The target is a collagen-like protein from Chitinophagaceae.

Target sequence: MKRTFQWSLHHFFYCMLAIGLTFTACKKGDTGPQGDKGDKGEKGDKGDKGDKGDAGTANVLYSAWLDLTYQQDATSGTFFTQITEPKVTDNLLSTGEIKVYINFGTPDNKVITPLPFVEGDVQISPFYAPNTIEIDANVNASTVTSSTTGKKSRQYRYILIPGGASVRKAVDWNNYEAVKAYLGLKD

Starting minibinder sequence: MSVLEKLRKLLFEDGNLDEDTKEFAENYYKKAGDGEITLDEFMEEMLEYYKTDSEEFKKILIKIQFLIN

Here is the predicted structure of the unmutated complex.
Amino acid sequence: MKRTFQWSLHHFFYCMLAIGLTFTACKKGDTGPQGDKGDKGEKGDKGDKGDKGDAGTANVLYSAWLDLTYQQDATSGTFFTQITEPKVTDNLLSTGEIKVYINFGTPDNKVITPLPFVEGDVQISPFYAPNTIEIDANVNASTVTSSTTGKKSRQYRYILIPGGASVRKAVDWNNYEAVKAYLGLKD
Amino acid sequence: MSVLEKLRKLLFEDGNLDEDTKEFAENYYKKAGDGEITLDEFMEEMLEYYKTDSEEFKKILIKIQFLIN
Repeated sequence: MKRTFQWSLHHFFYCMLAIGLTFTACKKGDTGPQGDKGDKGEKGDKGDKGDKGDAGTANVLYSAWLDLTYQQDATSGTFFTQITEPKVTDNLLSTGEIKVYINFGTPDNKVITPLPFVEGDVQISPFYAPNTIEIDANVNASTVTSSTTGKKSRQYRYILIPGGASVRKAVDWNNYEAVKAYLGLKD
Repeated sequence: MSVLEKLRKLLFEDGNLDEDTKEFAENYYKKAGDGEITLDEFMEEMLEYYKTDSEEFKKILIKIQFLIN
């Protein structure tokens, strides 16, 4: 009765995708960055050094901007990456909230949006289980580094929001700039 | 269709960019087509210009990002 989680969040993602959408370019050519790093999150900074602003935010935890590398699932052709985060506890999952943001721009010129992201033929969706943040996508949404400028794009940040109505209503968690100001985040 | 033709359609046909943004983008699109700048450099110029709060421009930038990466 607990066998479902090894069947994994990724299988749930592409089963839902197969019902609603078919993407034609799933094998077109971008095998590029898979497997380079091979893994997600293991050198991801569990960077829990973020300072909290005021007392009301003391229990909000957040990551640095992370570099993620997706792997391609051979059966579906879709992409996934996992972050190991022990503070994604059963209690957080039942009473709290998790927000994930992607920066499609560079650190200097940001284009930040929350997940899930659905635009045109692109879908990028987070899924959560104990100790785990998984991100599934129908495109390779790995962090990339420009060979011309040396700048990175498609970096990720997550925020763990404990249960409690006051914290959740304090800011629009879909507005990253408001969240950044509320928590005193540094980019 | 080439990457440059897909880029042209995104910038000038498929989206709803305002005229000032289209004029700015056209200048750099021509430079990319002439080989004076790379597509990465084109993208960086677009990102620097994107200080507006235009949701339409934001969506187009994201599509370009996947087109060139």

Nothing here was measured in an experiment: all structures and effects on binding are computational predictions.

With the starting design as the baseline, what happens when the binder takes both K63R and F66Y in helix 4?

Prediction: The candidate ranks far lower, so neither edit is kept. R63 rests against target E119, which the lysine only grazed. F66 sat among target F104, V122, V139, A141 and R154; tyrosine keeps most of these neighbours but loses A141. Its hydroxyl may be unwelcome in such a nonpolar patch, though the two edits cannot be judged separately.

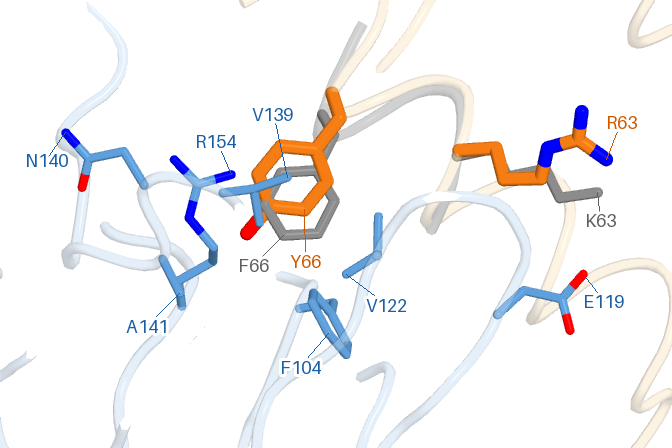
F66Y and K63R near target F104, E119, V122, V139 and R154, with old side chains in gray, new ones in orange and target residues in blue. These views use one predicted model apiece and draw its polar contacts as dashes; the text goes by what most predictions agree on, which may be fewer bonds.

What does Q65L, also in helix 4, do?

Prediction: Computed binding goes down sharply, and the baseline stays. The binder's Q65 hydrogen-bonds to target S153, R154 and the backbone of F104. Leucine has no polar group to do this and simply leans on F104, so the missing hydrogen bonds are the likely cost.

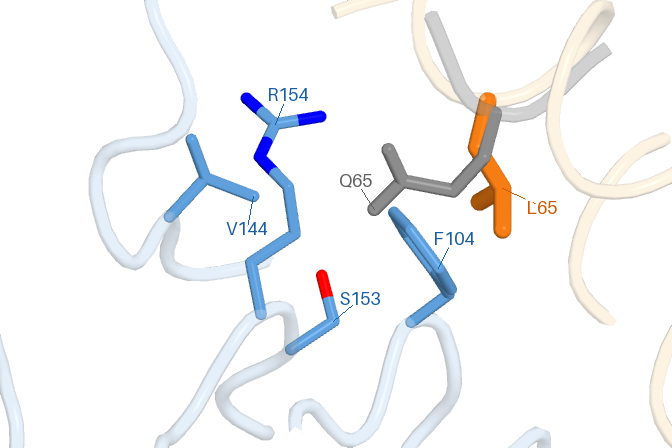
Q65L beside target F104, V144, S153 and R154.

How does L47N in helix 3 fare?

Prediction: It ranks far below the baseline and is dropped. The binder's L47 lies against target G105 and N109, whereas the shorter, polar asparagine hardly reaches N109. Binder D40 also loses its hydrogen bond to target S146, suggesting that the disturbance spreads along the helix.

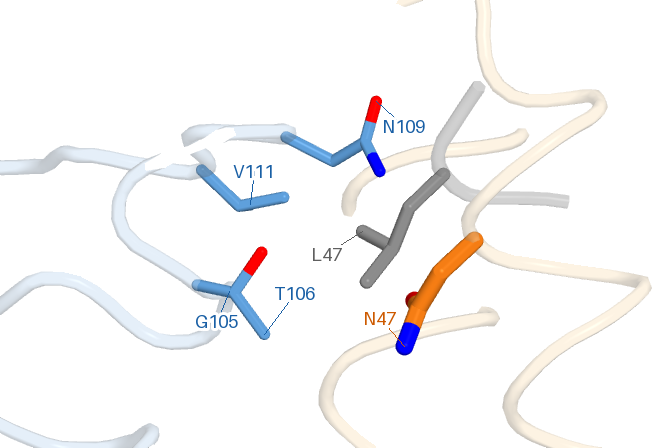
L47N with target G105, T106, N109 and V111.

What if the binder's F66 is replaced through the edit F66N?

Prediction: Computed binding goes down a long way, and F66 stays. Asparagine hydrogen-bonds to target R154 and the backbone of N140, but it abandons the nonpolar patch, and the binder shifts position. The new polar contacts apparently cannot make up for burying a ring.

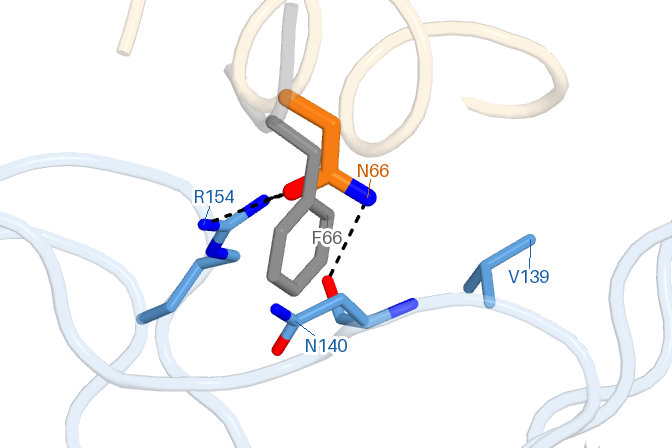
F66N near target V139, N140 and R154, with the old binder laid onto the new pose.

What comes of combining L47N with Q65F?

Prediction: This candidate ranks far lower and is set aside. It cannot be placed reliably on the target, so there are no new contacts to read. L47N was already costly alone, and phenylalanine cannot make the hydrogen bonds of binder Q65, but its share of the loss is unknown.

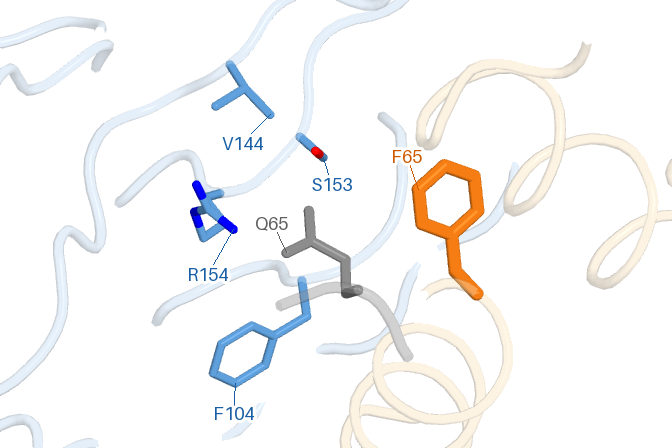
Q65F near target F104, S153 and R154, with the variant laid onto the earlier design's pose.

How does the binder respond to F66W?

Prediction: Computed binding goes up, and this candidate becomes the baseline. Tryptophan keeps the phenylalanine's contacts with target F104, V122, V139, A141 and R154 and also reaches I124. The larger ring system probably fills the hydrophobic patch more completely. Elsewhere, binder T38 now meets target T148, while binder Q65 gives up its hydrogen bond to the target's F104 backbone.

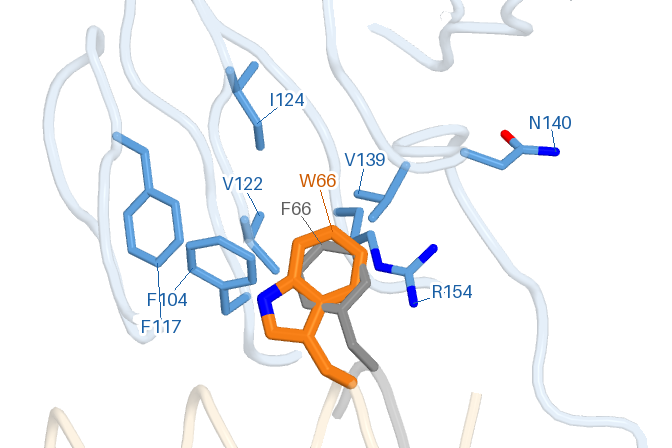
F66W among target F104, V122, I124, V139 and R154.

What does W66Q do at the same position?

Prediction: The ranking falls far below the baseline, so W66 is retained. No dependable bound arrangement emerges. Glutamine offers much less nonpolar surface to target F104, V122, I124 and V139, and the result agrees with F66N in suggesting that an amide cannot stand in for a ring here.

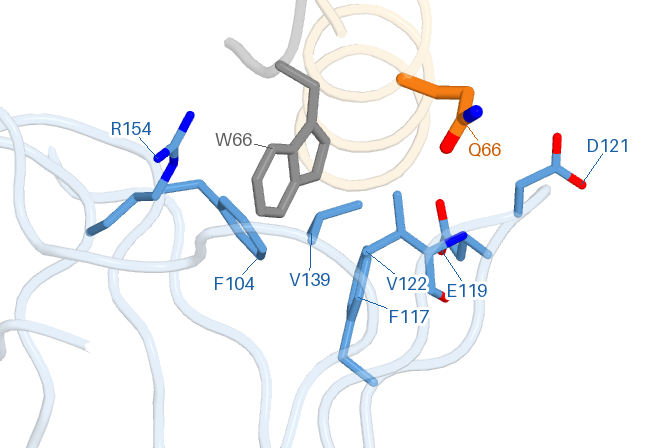
W66Q near target F104, V122, V139 and R154, with the variant laid onto the earlier design's pose.

What is the effect of E44K in helix 3?

Prediction: It ranks lower, and the edit is not kept. The binder's E44 lies against target K151 and forms a salt bridge with it. Lysine loses both interactions and only brushes target T149. Replacing an opposite charge with a like one is the probable cause.

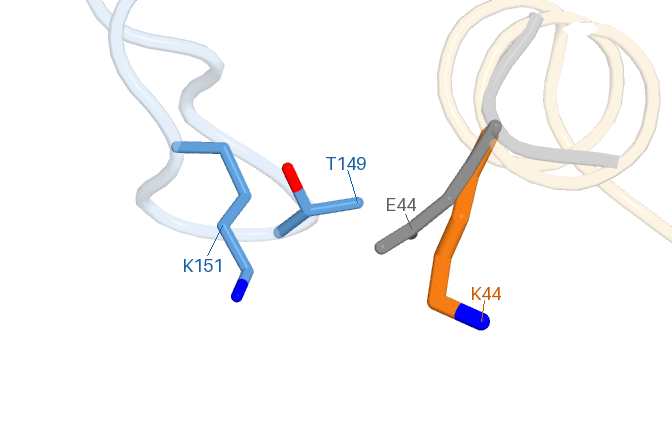
E44K beside target T149 and K151.

How does L47I compare with the baseline?

Prediction: Computed binding goes down steeply, and leucine stays. Isoleucine touches the same target residues, G105 and N109, so the local contacts do not explain the drop. Binder D40 does lose its hold on target S146, although binder E44 gains a hydrogen bond there. Branching next to the backbone may change how helix 3 sits.

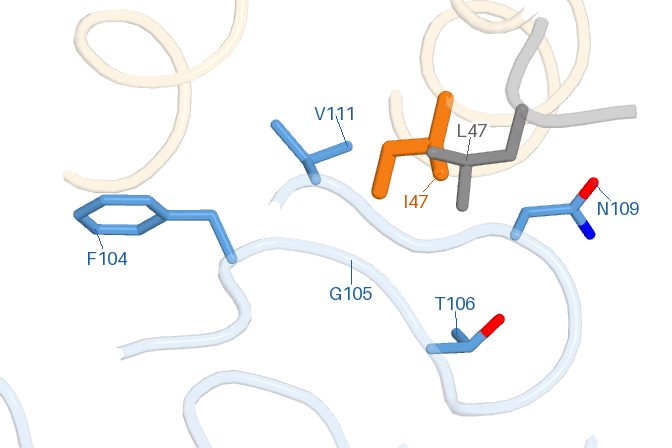
L47I with target F104, G105, T106 and N109.

What happens with M43Y and E48K together in helix 3?

Prediction: The pair ranks higher, and both edits join W66 in the new baseline. The binder's M43 had no consistent contact with the target, while tyrosine hydrogen-bonds to the backbone of target F104. Binder position 48 only skims target N109, whether it holds glutamate or lysine. The new bond is a plausible source of the gain, but the change in charge could also matter, and neither edit is tested alone.

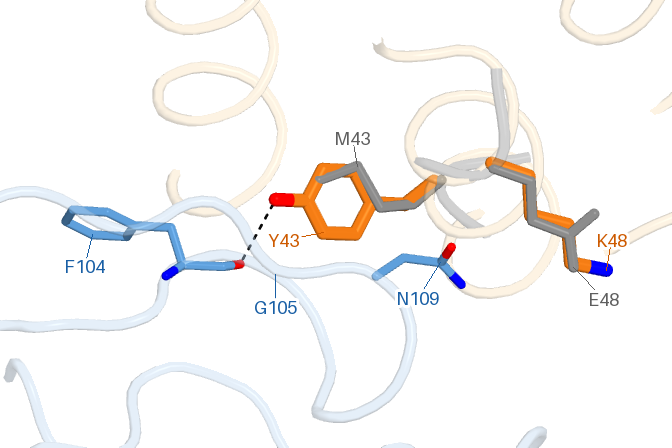
M43Y and E48K near target F104, G105 and N109.

What does Q65L do now that the binder carries Y43, K48 and W66?

Prediction: Once more, computed binding goes down sharply and the edit is dropped. Leucine lies against target S153 and R154 but cannot hydrogen-bond to them as glutamine does. Binder K59 gains a salt bridge with target E119, which does not rescue the candidate. Contact alone seems insufficient at binder position 65.

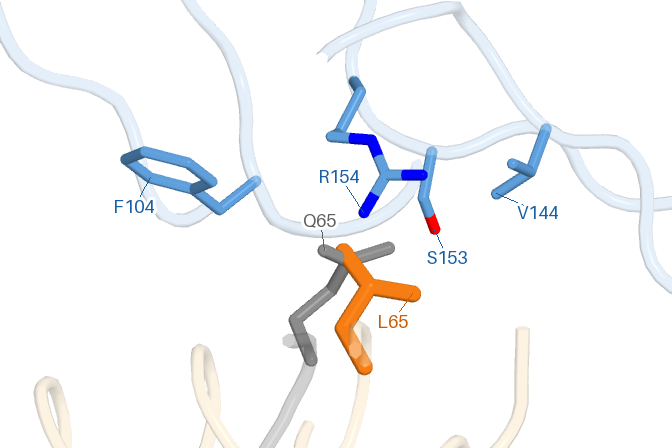
Q65L next to target F104, V144, S153 and R154.

How do D40L in helix 3 and K58H in helix 4 fare together?

Prediction: They rank far lower, leaving the baseline as it is. The binder's D40 hydrogen-bonds to target S146, whereas leucine makes only glancing contact with S146, S147 and T148. H58 preserves the lysine's contact with target V111 and its hydrogen bond to the I112 backbone. Binder T38, E44 and N69 also lose contacts. The visible changes point toward D40L, but a cost from K58H cannot be excluded.

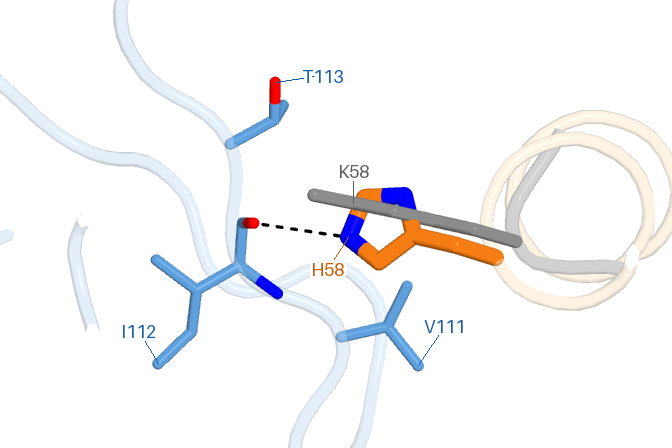
K58H beside target V111, I112 and T113.

What about N69W, at the binder's C-terminus?

Prediction: Computed binding holds about level, and the baseline keeps N69. Tryptophan maintains the contact with target V144 and adds S153, while binder Q65 loses its hydrogen bond to that serine. The gains and losses may roughly cancel.

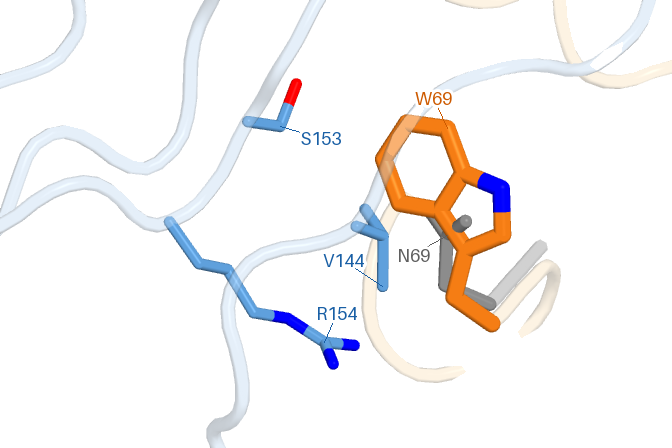
N69W near target V144, S153 and R154.

What follows from pairing L47K with Q65M?

Prediction: The candidate ranks far lower, and neither edit is carried forward. Its position on the target is too uncertain for contacts to be described. Lysine introduces a charge where leucine met target G105 and N109, and methionine lacks the amide that bonded to target S153 and R154. Either edit or both could be responsible.

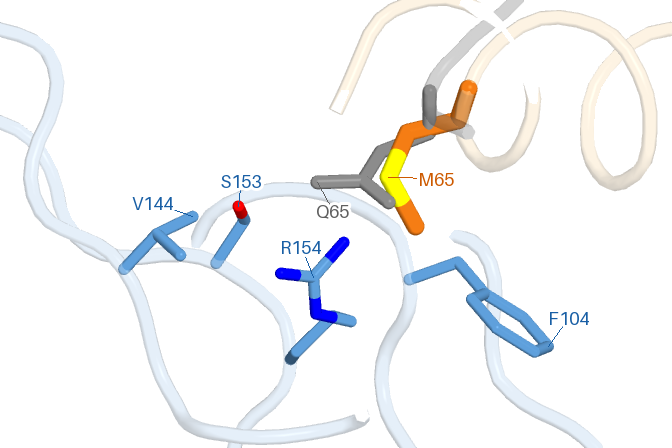
Q65M with target F104, V144, S153 and R154.

What does Q65W do on its own?

Prediction: Computed binding goes down heavily, so glutamine remains. The modelling finds no trustworthy placement for this candidate. Tryptophan is much bulkier and has no side-chain oxygen to accept a hydrogen bond, so it probably cannot reproduce glutamine's pairing with target S153 and R154.

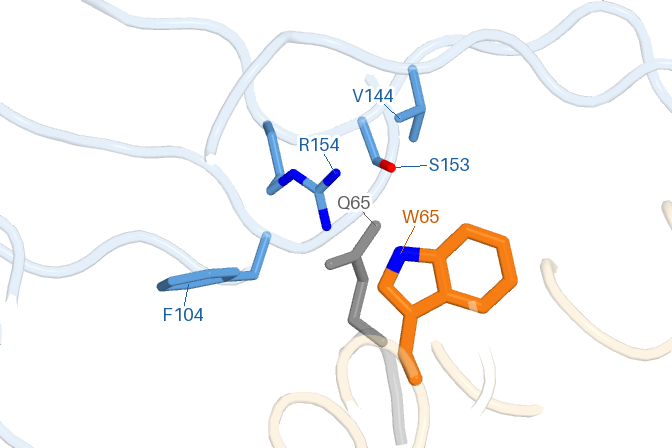
Q65W near target F104, S153 and R154, with the variant laid onto the earlier design's pose.

How does L47Q fare?

Prediction: It ranks far below the baseline and is discarded. Glutamine keeps the contacts with target G105 and N109 and adds a hydrogen bond to the T106 backbone, while binder E41 and K58 lose contact with target T148 and V111, respectively. The local contacts again do not account for the drop. Taken with L47N and L47I, this suggests that leucine's particular shape matters along with its nonpolar character.

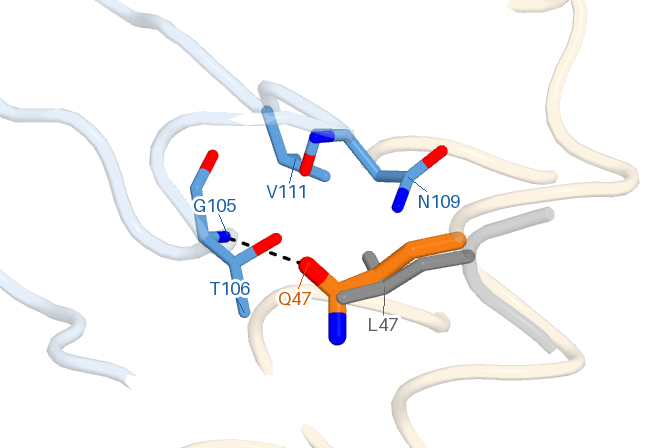
L47Q beside target G105, T106, N109 and V111.

Which design ranks highest overall?

Prediction: The candidate carrying M43Y, E48K and F66W. It ranks far higher than the starting design, and its interface is modelled with confidence.

Final sequence: MSVLEKLRKLLFEDGNLDEDTKEFAENYYKKAGDGEITLDEFYEEMLKYYKTDSEEFKKILIKIQWLIN

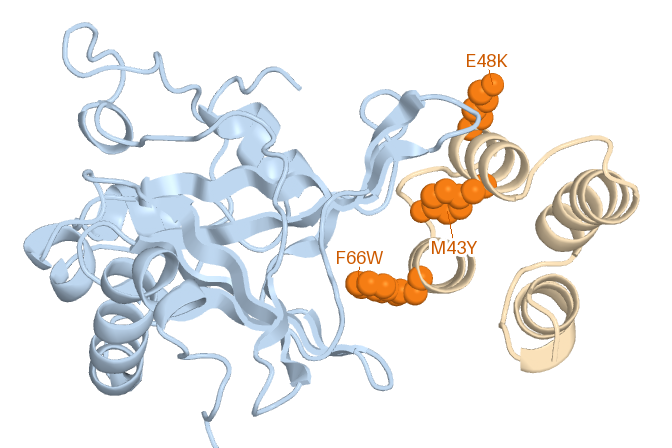
The whole final complex, with the target in pale blue, the binder in pale orange and the side chains that differ from the start as orange spheres.

What does this target want from a binder?

The predictions favor a large aromatic side chain at binder position 66, with tryptophan the best of those tried, against target F104, V122, I124, V139, A141 and R154. Beside it, they favor glutamine at 65, which hydrogen-bonds to target S153 and R154. On helix 3, they favor leucine at 47 against target G105 and N109, and a negative charge at 44 opposite target K151.

Tyrosine at binder position 43, reaching the target's F104 backbone, and aspartate at 40, bonding to target S146, also look useful, though each is tested only in a pair of edits. Binder Y50, K58 and I62 gather around target V111, and T38 and E41 meet target T148, but their individual importance is untested. At binder position 69, asparagine and tryptophan do about equally well.

The changes to avoid, by these predictions, are amide side chains at binder position 66, hydrophobic replacements at 65, a positive charge at 44, and polar residues or even isoleucine at 47. An added hydrogen bond does not guarantee better computed binding when it displaces a nonpolar side chain that already fits.